User: The target is a DUF484 family protein from Gammaproteobacteria: TIRLFPDRWRIGAPSGFTHLALSRPAFEPLRIQRLGHEHHYLGPLNGPELLVVLPEAKAIGSVAMSLMGRDGDLGVMLFTSRDAHHYEQGQGTQLLQEIALMLPELLERWIERV

The starting minibinder is: SRLVTNLALQGRLATLEAMRDDPRSTPESFTEALFRRHVEEAMRANGVDDPAVLDRAMGYYAEHKGIVDQLGEAAQ

Structure prediction before any mutation:
Amino acid sequence: TIRLFPDRWRIGAPSGFTHLALSRPAFEPLRIQRLGHEHHYLGPLNGPELLVVLPEAKAIGSVAMSLMGRDGDLGVMLFTSRDAHHYEQGQGTQLLQEIALMLPELLERWIERV
Amino acid sequence: SRLVTNLALQGRLATLEAMRDDPRSTPESFTEALFRRHVEEAMRANGVDDPAVLDRAMGYYAEHKGIVDQLGEAAQ
């Protein structure tokens, strides 16, 4: 799942892509709690946190959550598992970082940056 | 397991790199067959040939498909 910060992307026509929009004020408590100054969090999320980043998801046990972009300012990428132990802190994050840097480059083919 | 998670992530990265390197690719180019091929390549690179490992790694295709579906919506 990808969520986009709407001040960085021209999320276009009225209904088509607005569902990808992630409000920075709504995300900020989760960013402070789970990320701090880091770009990656692996582990569970609570109900209010899941409603912010994955409002349609069910049965989430653990996530790999990464800020997208070199400065972490483009959006949030999430991989999910029903297994609470699939994604855990202490796992290597190099592959996640490479994916999180590449995804915005691909997305720019189809969504204009602001 | 960490091995299976790592192989699935390698498969995802290789798939995205292939799309980046091919300007003709579209989100519809992300197929289960392509993801499987890249996971198989990652397995070979790590000296793993157990079909059960491939089957478990393919269990993560649903997460990959979620991203592919979002990219397809963005490409409209």
């Amino acid at each position: 799942t990808i969520r986009l910060f709407p001040d960085r992307w021209r999320i276009g026509a009225p209904s088509g892509f607005t569902h990808l929009a992630l409000s920075r004020p709504a995300f900020e408590p989760l960013r402070i709690q789970r990320l701090g100054h880091e770009h990656h969090y692996l582990g569970p999320l609570n109900g209010p946190e899941l409603l912010v980043v994955l409002p349609e998801a069910k049965a989430i046990g653990s996530v790999a959550m990464s800020l997208m972009g070199r400065d972490g300012d483009l959006g949030v990428m999430l991989f999910t598992s029903r297994d609470a132990h699939h994604y855990e802190q202490g796992q290597g994050t190099q592959l996640l970082q490479e994916i999180a840097l590449m995804l915005p480059e691909l997305l720019e083919r189809w969504i204009e940056r602001v | 397991s960490r091995l299976v998670t790592n192989l699935a992530l390698q498969g995802r990265l290789a798939t995205l790199e292939a799309m980046r390197d091919d300007p003709r690719s579209t989100p519809e180019s992300f197929t289960e067959a392509l993801f499987r091929r890249h996971v198989e390549e990652a397995m070979r690179a790590n000296g793993v040939d157990d079909p059960a490992v491939l089957d478990r790694a393919m269990g993560y295709y649903a997460e990959h498909k979620g991203i592919v579906d979002q990219l397809g919506e963005a490409a409209q």

Expert: All structures and binding effects discussed here are computed, not measured.

User: Does E73Y improve complementarity with the target?

Expert: No, predicted binding is about unchanged. In binder helix 3, E73 lies against target F17 and hydrogen-bonds to target H19. Tyrosine simply rests on H19, apparently an even trade. The starting design remains the parent sequence.

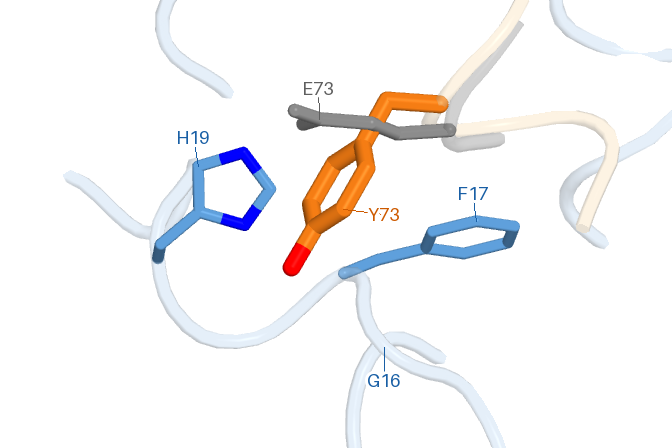
E73Y beside target G16, F17 and H19, with the old side chain gray, the new one orange and target residues blue. These views use one predicted model apiece and draw its polar contacts as dashes; the text follows the consensus of the predictions, so the two can differ.

User: Should the L71R mutant be considered a downgrade from the parent sequence?

Expert: Yes, a large predicted downgrade. L71 in helix 3 nestles against target L107 and W110, whereas the mutant has no reliably modelled binding position. Those hydrophobic neighbours probably accommodate a charge poorly, and leucine stays.

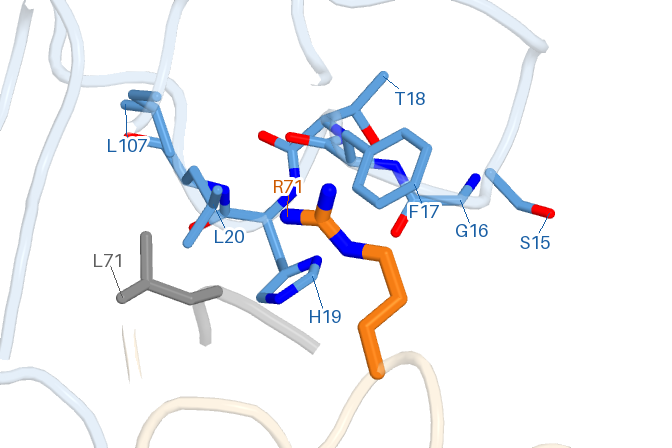
L71R laid onto the earlier design's pose, near target F17, H19, L20 and L107.

User: Does N6D reduce the binder's affinity?

Expert: No, predicted affinity seems steady. Either side chain at this helix 1 position only grazes target L95, so the added charge likely has little to act on. The swap is not kept.

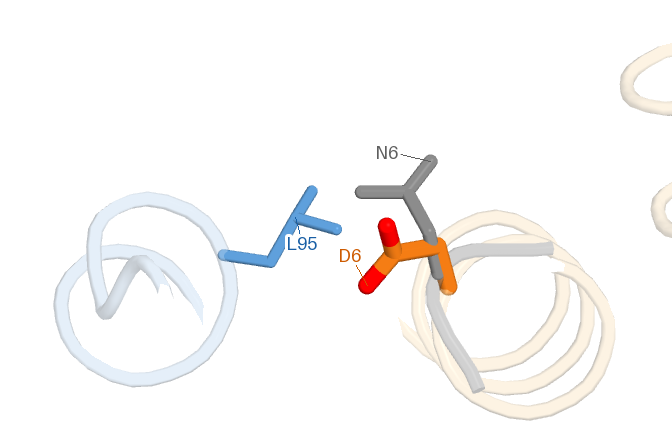
N6D beside target L95.

User: Categorise A62P: affinity-enhancing, affinity-reducing or affinity-neutral.

Expert: Affinity-enhancing in the predictions, and this mutant becomes the parent sequence. Neither residue at this helix 3 position keeps contact with the target, though binder A74 now reaches target W110. Proline tends to bend helices and might reposition this one, but the contacts do not establish why it helps.

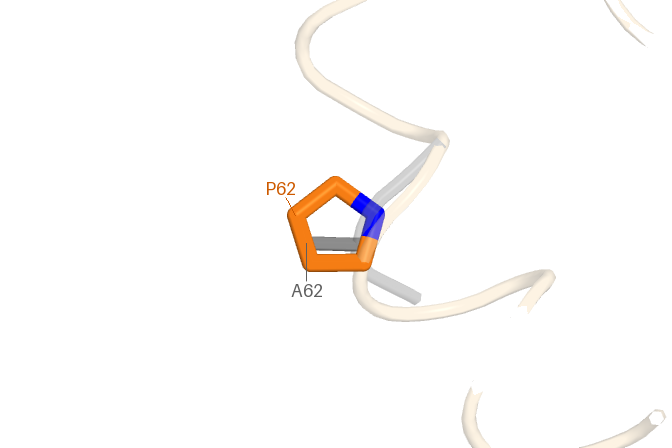
A62P, with no target residue close enough to draw.

User: Does L13F give a better fit at the interface?

Expert: No, modelled binding worsens, so leucine stays. Both residues reach from helix 1 to target E98, I99 and M102. Binder L16 gains target M102, and binder E17 is no longer near the like charge of target E98, so the contacts do not explain the loss. Perhaps a rigid ring suits this surface less well.

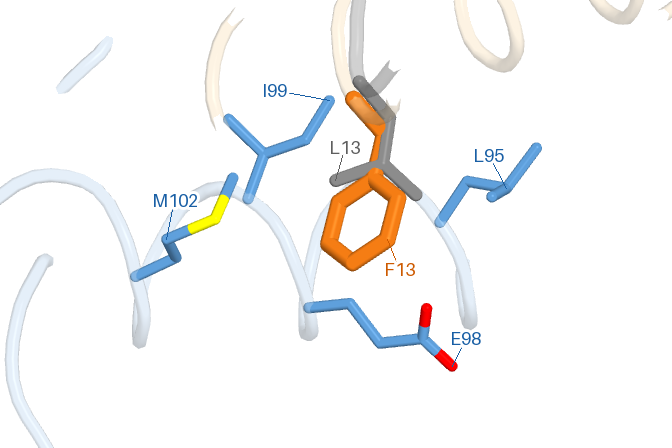
L13F with target L95, E98, I99 and M102.

User: Is A75F a step down from the parent sequence?

Expert: Yes, a steep one by prediction, and it is dropped. Like alanine, phenylalanine meets target W110 from the end of helix 3. However, binder L16 loses target L103 and L106, and binder Q70 loses its packing against target I2. The extra bulk may lever the binder out of place.

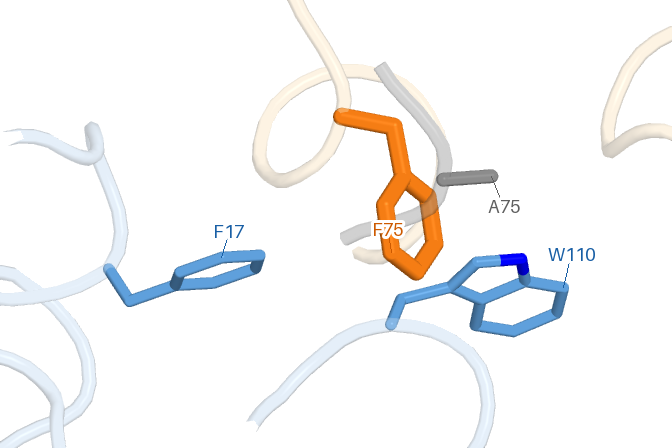
A75F with target F17 and W110.

User: Does M19D lower affinity for the target?

Expert: Yes, computed affinity falls sharply. M19 in helix 1 leans on target L106 and makes a backbone hydrogen bond to target R109. With aspartate, no dependable bound arrangement emerges. A short, charged side chain is probably ill suited beside L106, so methionine remains.

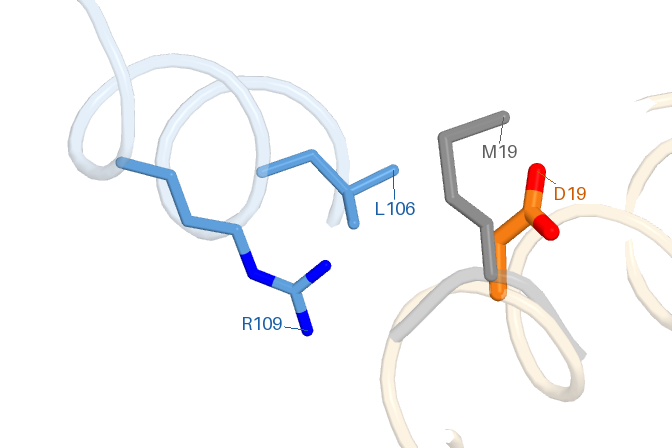
M19D with target L106 and R109.

User: Is A75W affinity-enhancing, affinity-reducing or affinity-neutral?

Expert: It is predicted to be strongly affinity-reducing. Tryptophan keeps alanine's contact with target W110, but binder A74 loses that partner and binder L71 loses target L106. Together with A75F, this suggests there is little room for a large ring. Alanine is retained.

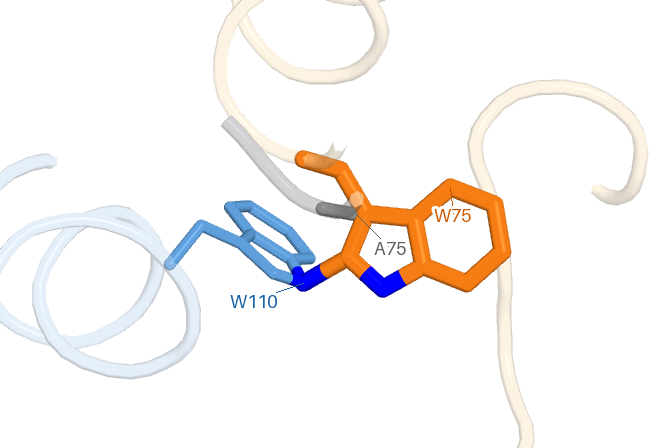
A75W beside target W110.

User: Does M19V improve complementarity?

Expert: No, predicted binding is much worse, and the swap is discarded. Valine preserves the backbone hydrogen bond to target R109 but not methionine's contact with target L106. Binder L9 and L71 also lose target L96 and L106, respectively. Valine's shorter reach and lower helix preference may both contribute.

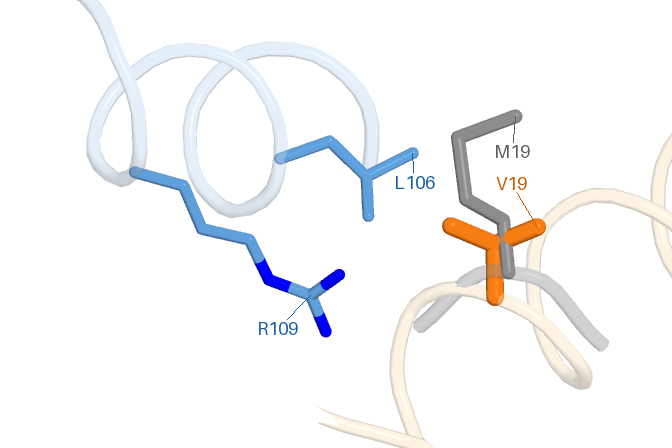
M19V with target L106 and R109.

User: Would P27V count as a downgrade?

Expert: Yes, the predicted decline is severe, so proline stays. P27 sits in a binder loop against target W110, and the valine mutant cannot be placed on the target with confidence. Proline plausibly both stiffens the loop and offers its ring to the tryptophan.

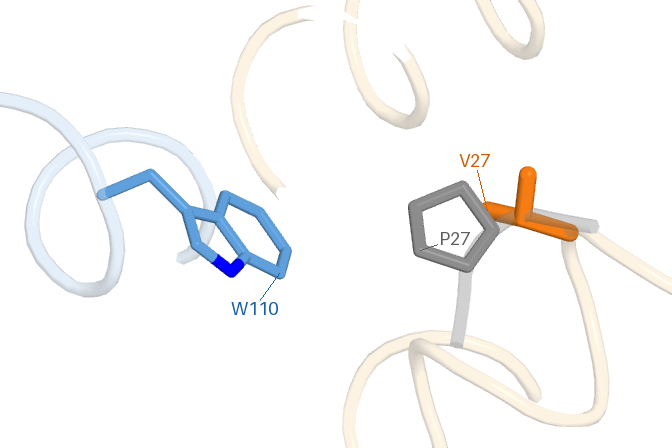
P27V beside target W110.

User: Does T5H weaken affinity?

Expert: Yes, modelled affinity decreases. T5, early in helix 1, hydrogen-bonds to target H86. Histidine instead settles against target Y87, while binder L71 loses target L106. The ring contact apparently cannot make up for these losses, and threonine is kept.

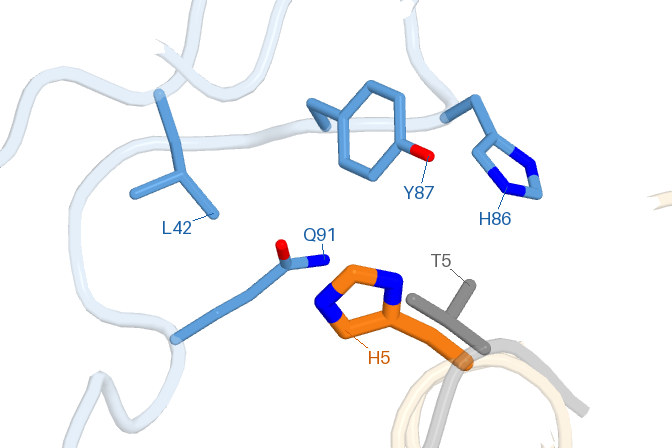
T5H with target L42, H86, Y87 and Q91.

User: How would you classify M19W: enhancing, reducing or neutral?

Expert: Strongly affinity-reducing, as computed. Tryptophan touches target L106 and W110, but the backbone hydrogen bond to target R109 disappears. Although binder L16 and R20 gain contacts, binder L9 and Q70 lose packing against target F79 and I2, and binder E73 loses its bond to target H19. Methionine stays, seemingly offering a flexible, nonpolar reach that aspartate, valine and tryptophan all lack.

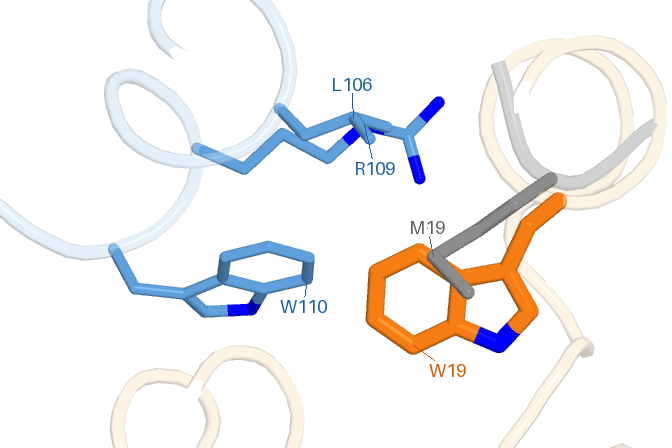
M19W with target L106, R109 and W110.

User: Does Y60F make the interface more complementary?

Expert: No, predicted binding worsens on this parent sequence. Y60 in helix 3 both touches and hydrogen-bonds to target H86. Phenylalanine keeps the ring contact but lacks the hydroxyl for the bond, which may matter in this setting. Tyrosine stays.

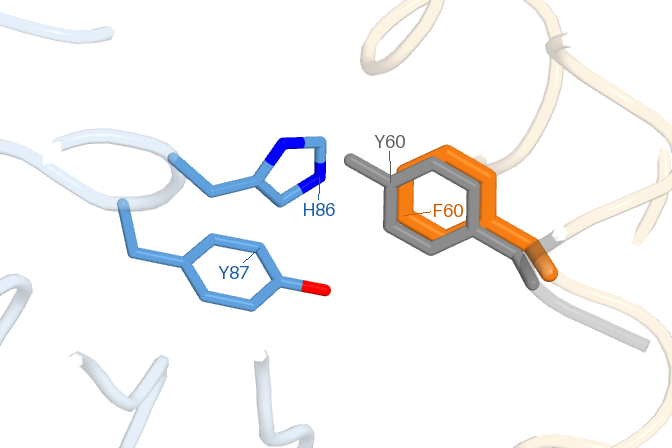
Y60F with target H86 and Y87.

User: Is the E73W mutant a downgrade from the parent sequence?

Expert: Yes, a modelled downgrade, so glutamate remains. Tryptophan gives up glutamate's contacts with target F17 and H19 and finds no lasting partner. Binder A74 and A75 also lose target W110, and binder Q70 loses packing against target I2. Unlike tyrosine, this larger ring seems unable to settle on H19.

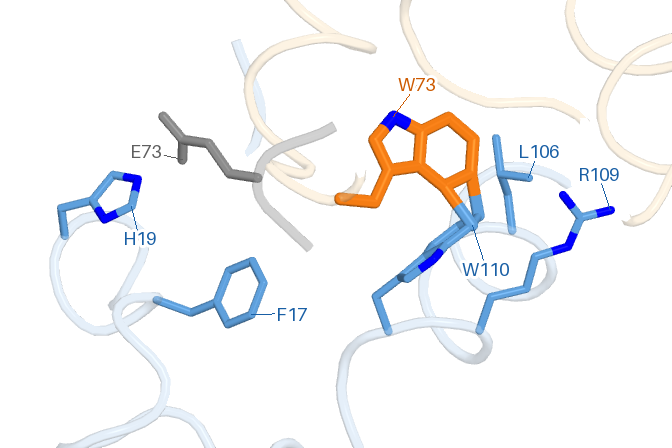
E73W with target F17, H19, L106, R109 and W110.

User: Does R12L reduce affinity for the target?

Expert: No, predicted affinity rises greatly, and this mutant becomes the parent sequence. R12 in helix 1 lies against target F79, while leucine reaches both F79 and target I99. Binder L9 gains target I99, binder L16 gains target M102, and binder R2 forms a salt bridge with target E88. In exchange, binder M19 and Y60 lose packing against target L106 and H86, and binder E63 loses its hydrogen bond to target Y87. Replacing a charge with a nonpolar side chain on this hydrophobic patch probably lets the helix sit more snugly.

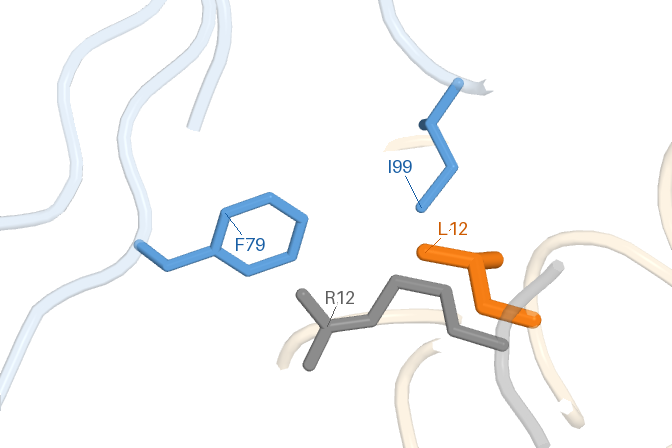
R12L with target F79 and I99.

User: With R12L in place, is Y60F affinity-enhancing, affinity-reducing or affinity-neutral?

Expert: Roughly affinity-neutral in the predictions, and it is not adopted. Tyrosine's hydrogen bond to target H86 is lost again, and phenylalanine only brushes target H86 and Y87. The better seating of helix 1 may make that bond less important, so the effect of a swap can depend on its parent sequence.

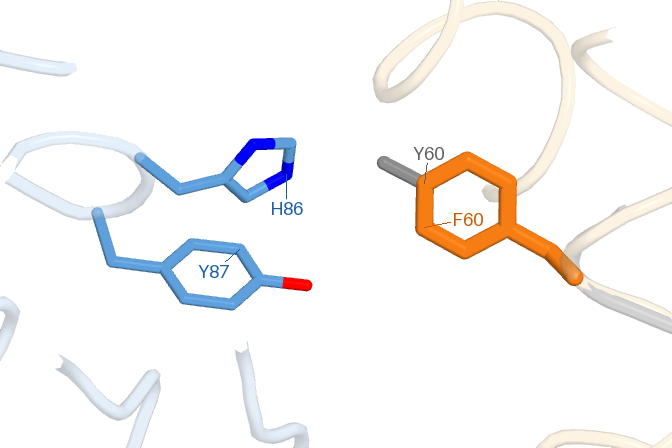
Y60F beside target H86 and Y87.

User: Does E17S improve the fit with the target?

Expert: No, computed binding is essentially unchanged, and glutamate stays. Serine removes a negative charge in helix 1 close to target E98 and keeps the contact with target M102. That repulsion is presumably mild, perhaps screened by water.

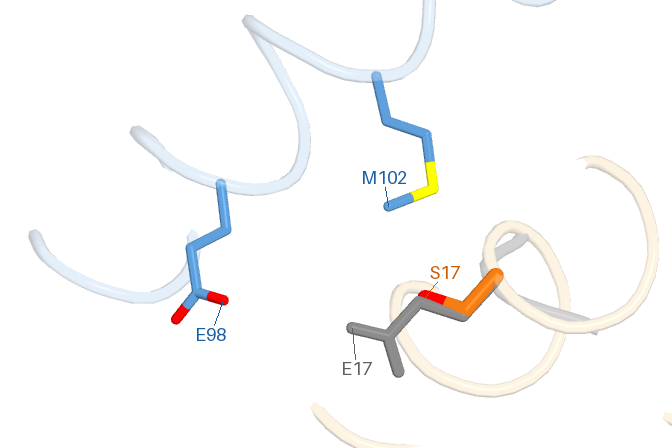
E17S with target E98 and M102.

User: Which design is best overall?

Expert: A62P+R12L, which has a confidently modelled interface and is predicted to bind far better than the starting design: SRLVTNLALQGLLATLEAMRDDPRSTPESFTEALFRRHVEEAMRANGVDDPAVLDRAMGYYPEHKGIVDQLGEAAQ

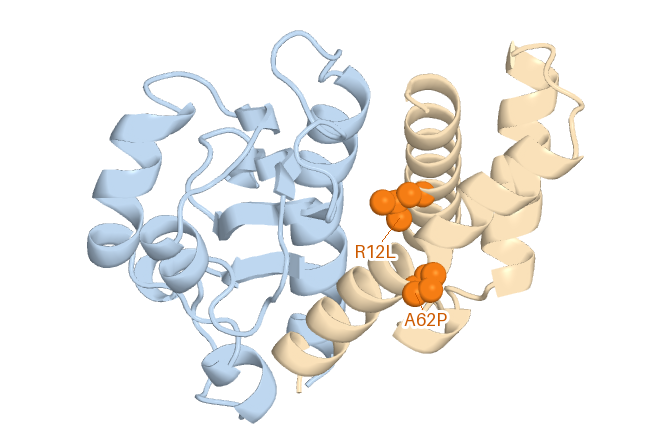
The whole final complex, with the target pale blue, the binder pale orange and the A62P+R12L side chains as orange spheres.

User: What does this target want from a binder?

Expert: The predictions favor aliphatic side chains along its hydrophobic face. In helix 1, binder L9, L12, L13 and L16 cover target F79, L95, I99, M102, L103 and L106. In helix 3, binder I67 and L71 extend that cover to target I2, L107 and W110. Around target W110, they favor a flexible methionine at binder position 19, a loop proline at 27 and a small alanine at 75. Proline at 62 also helps, apparently indirectly.

Polar contacts line the edges: binder T5 and Y60 bond to target H86, binder R2 pairs with target E88, and the end of helix 1 and its following loop bond to target R109 and R113. The Y60 hydroxyl seems dispensable once L12 is present, and N6D, E17S and E73Y make little difference.

The predictions disfavor charges against the hydrophobic face, as with arginine at binder position 12 or 71 and aspartate at 19. They also argue against large rings at 13, 19 and 75, tryptophan at 73, histidine at 5, and valine at 19 or 27.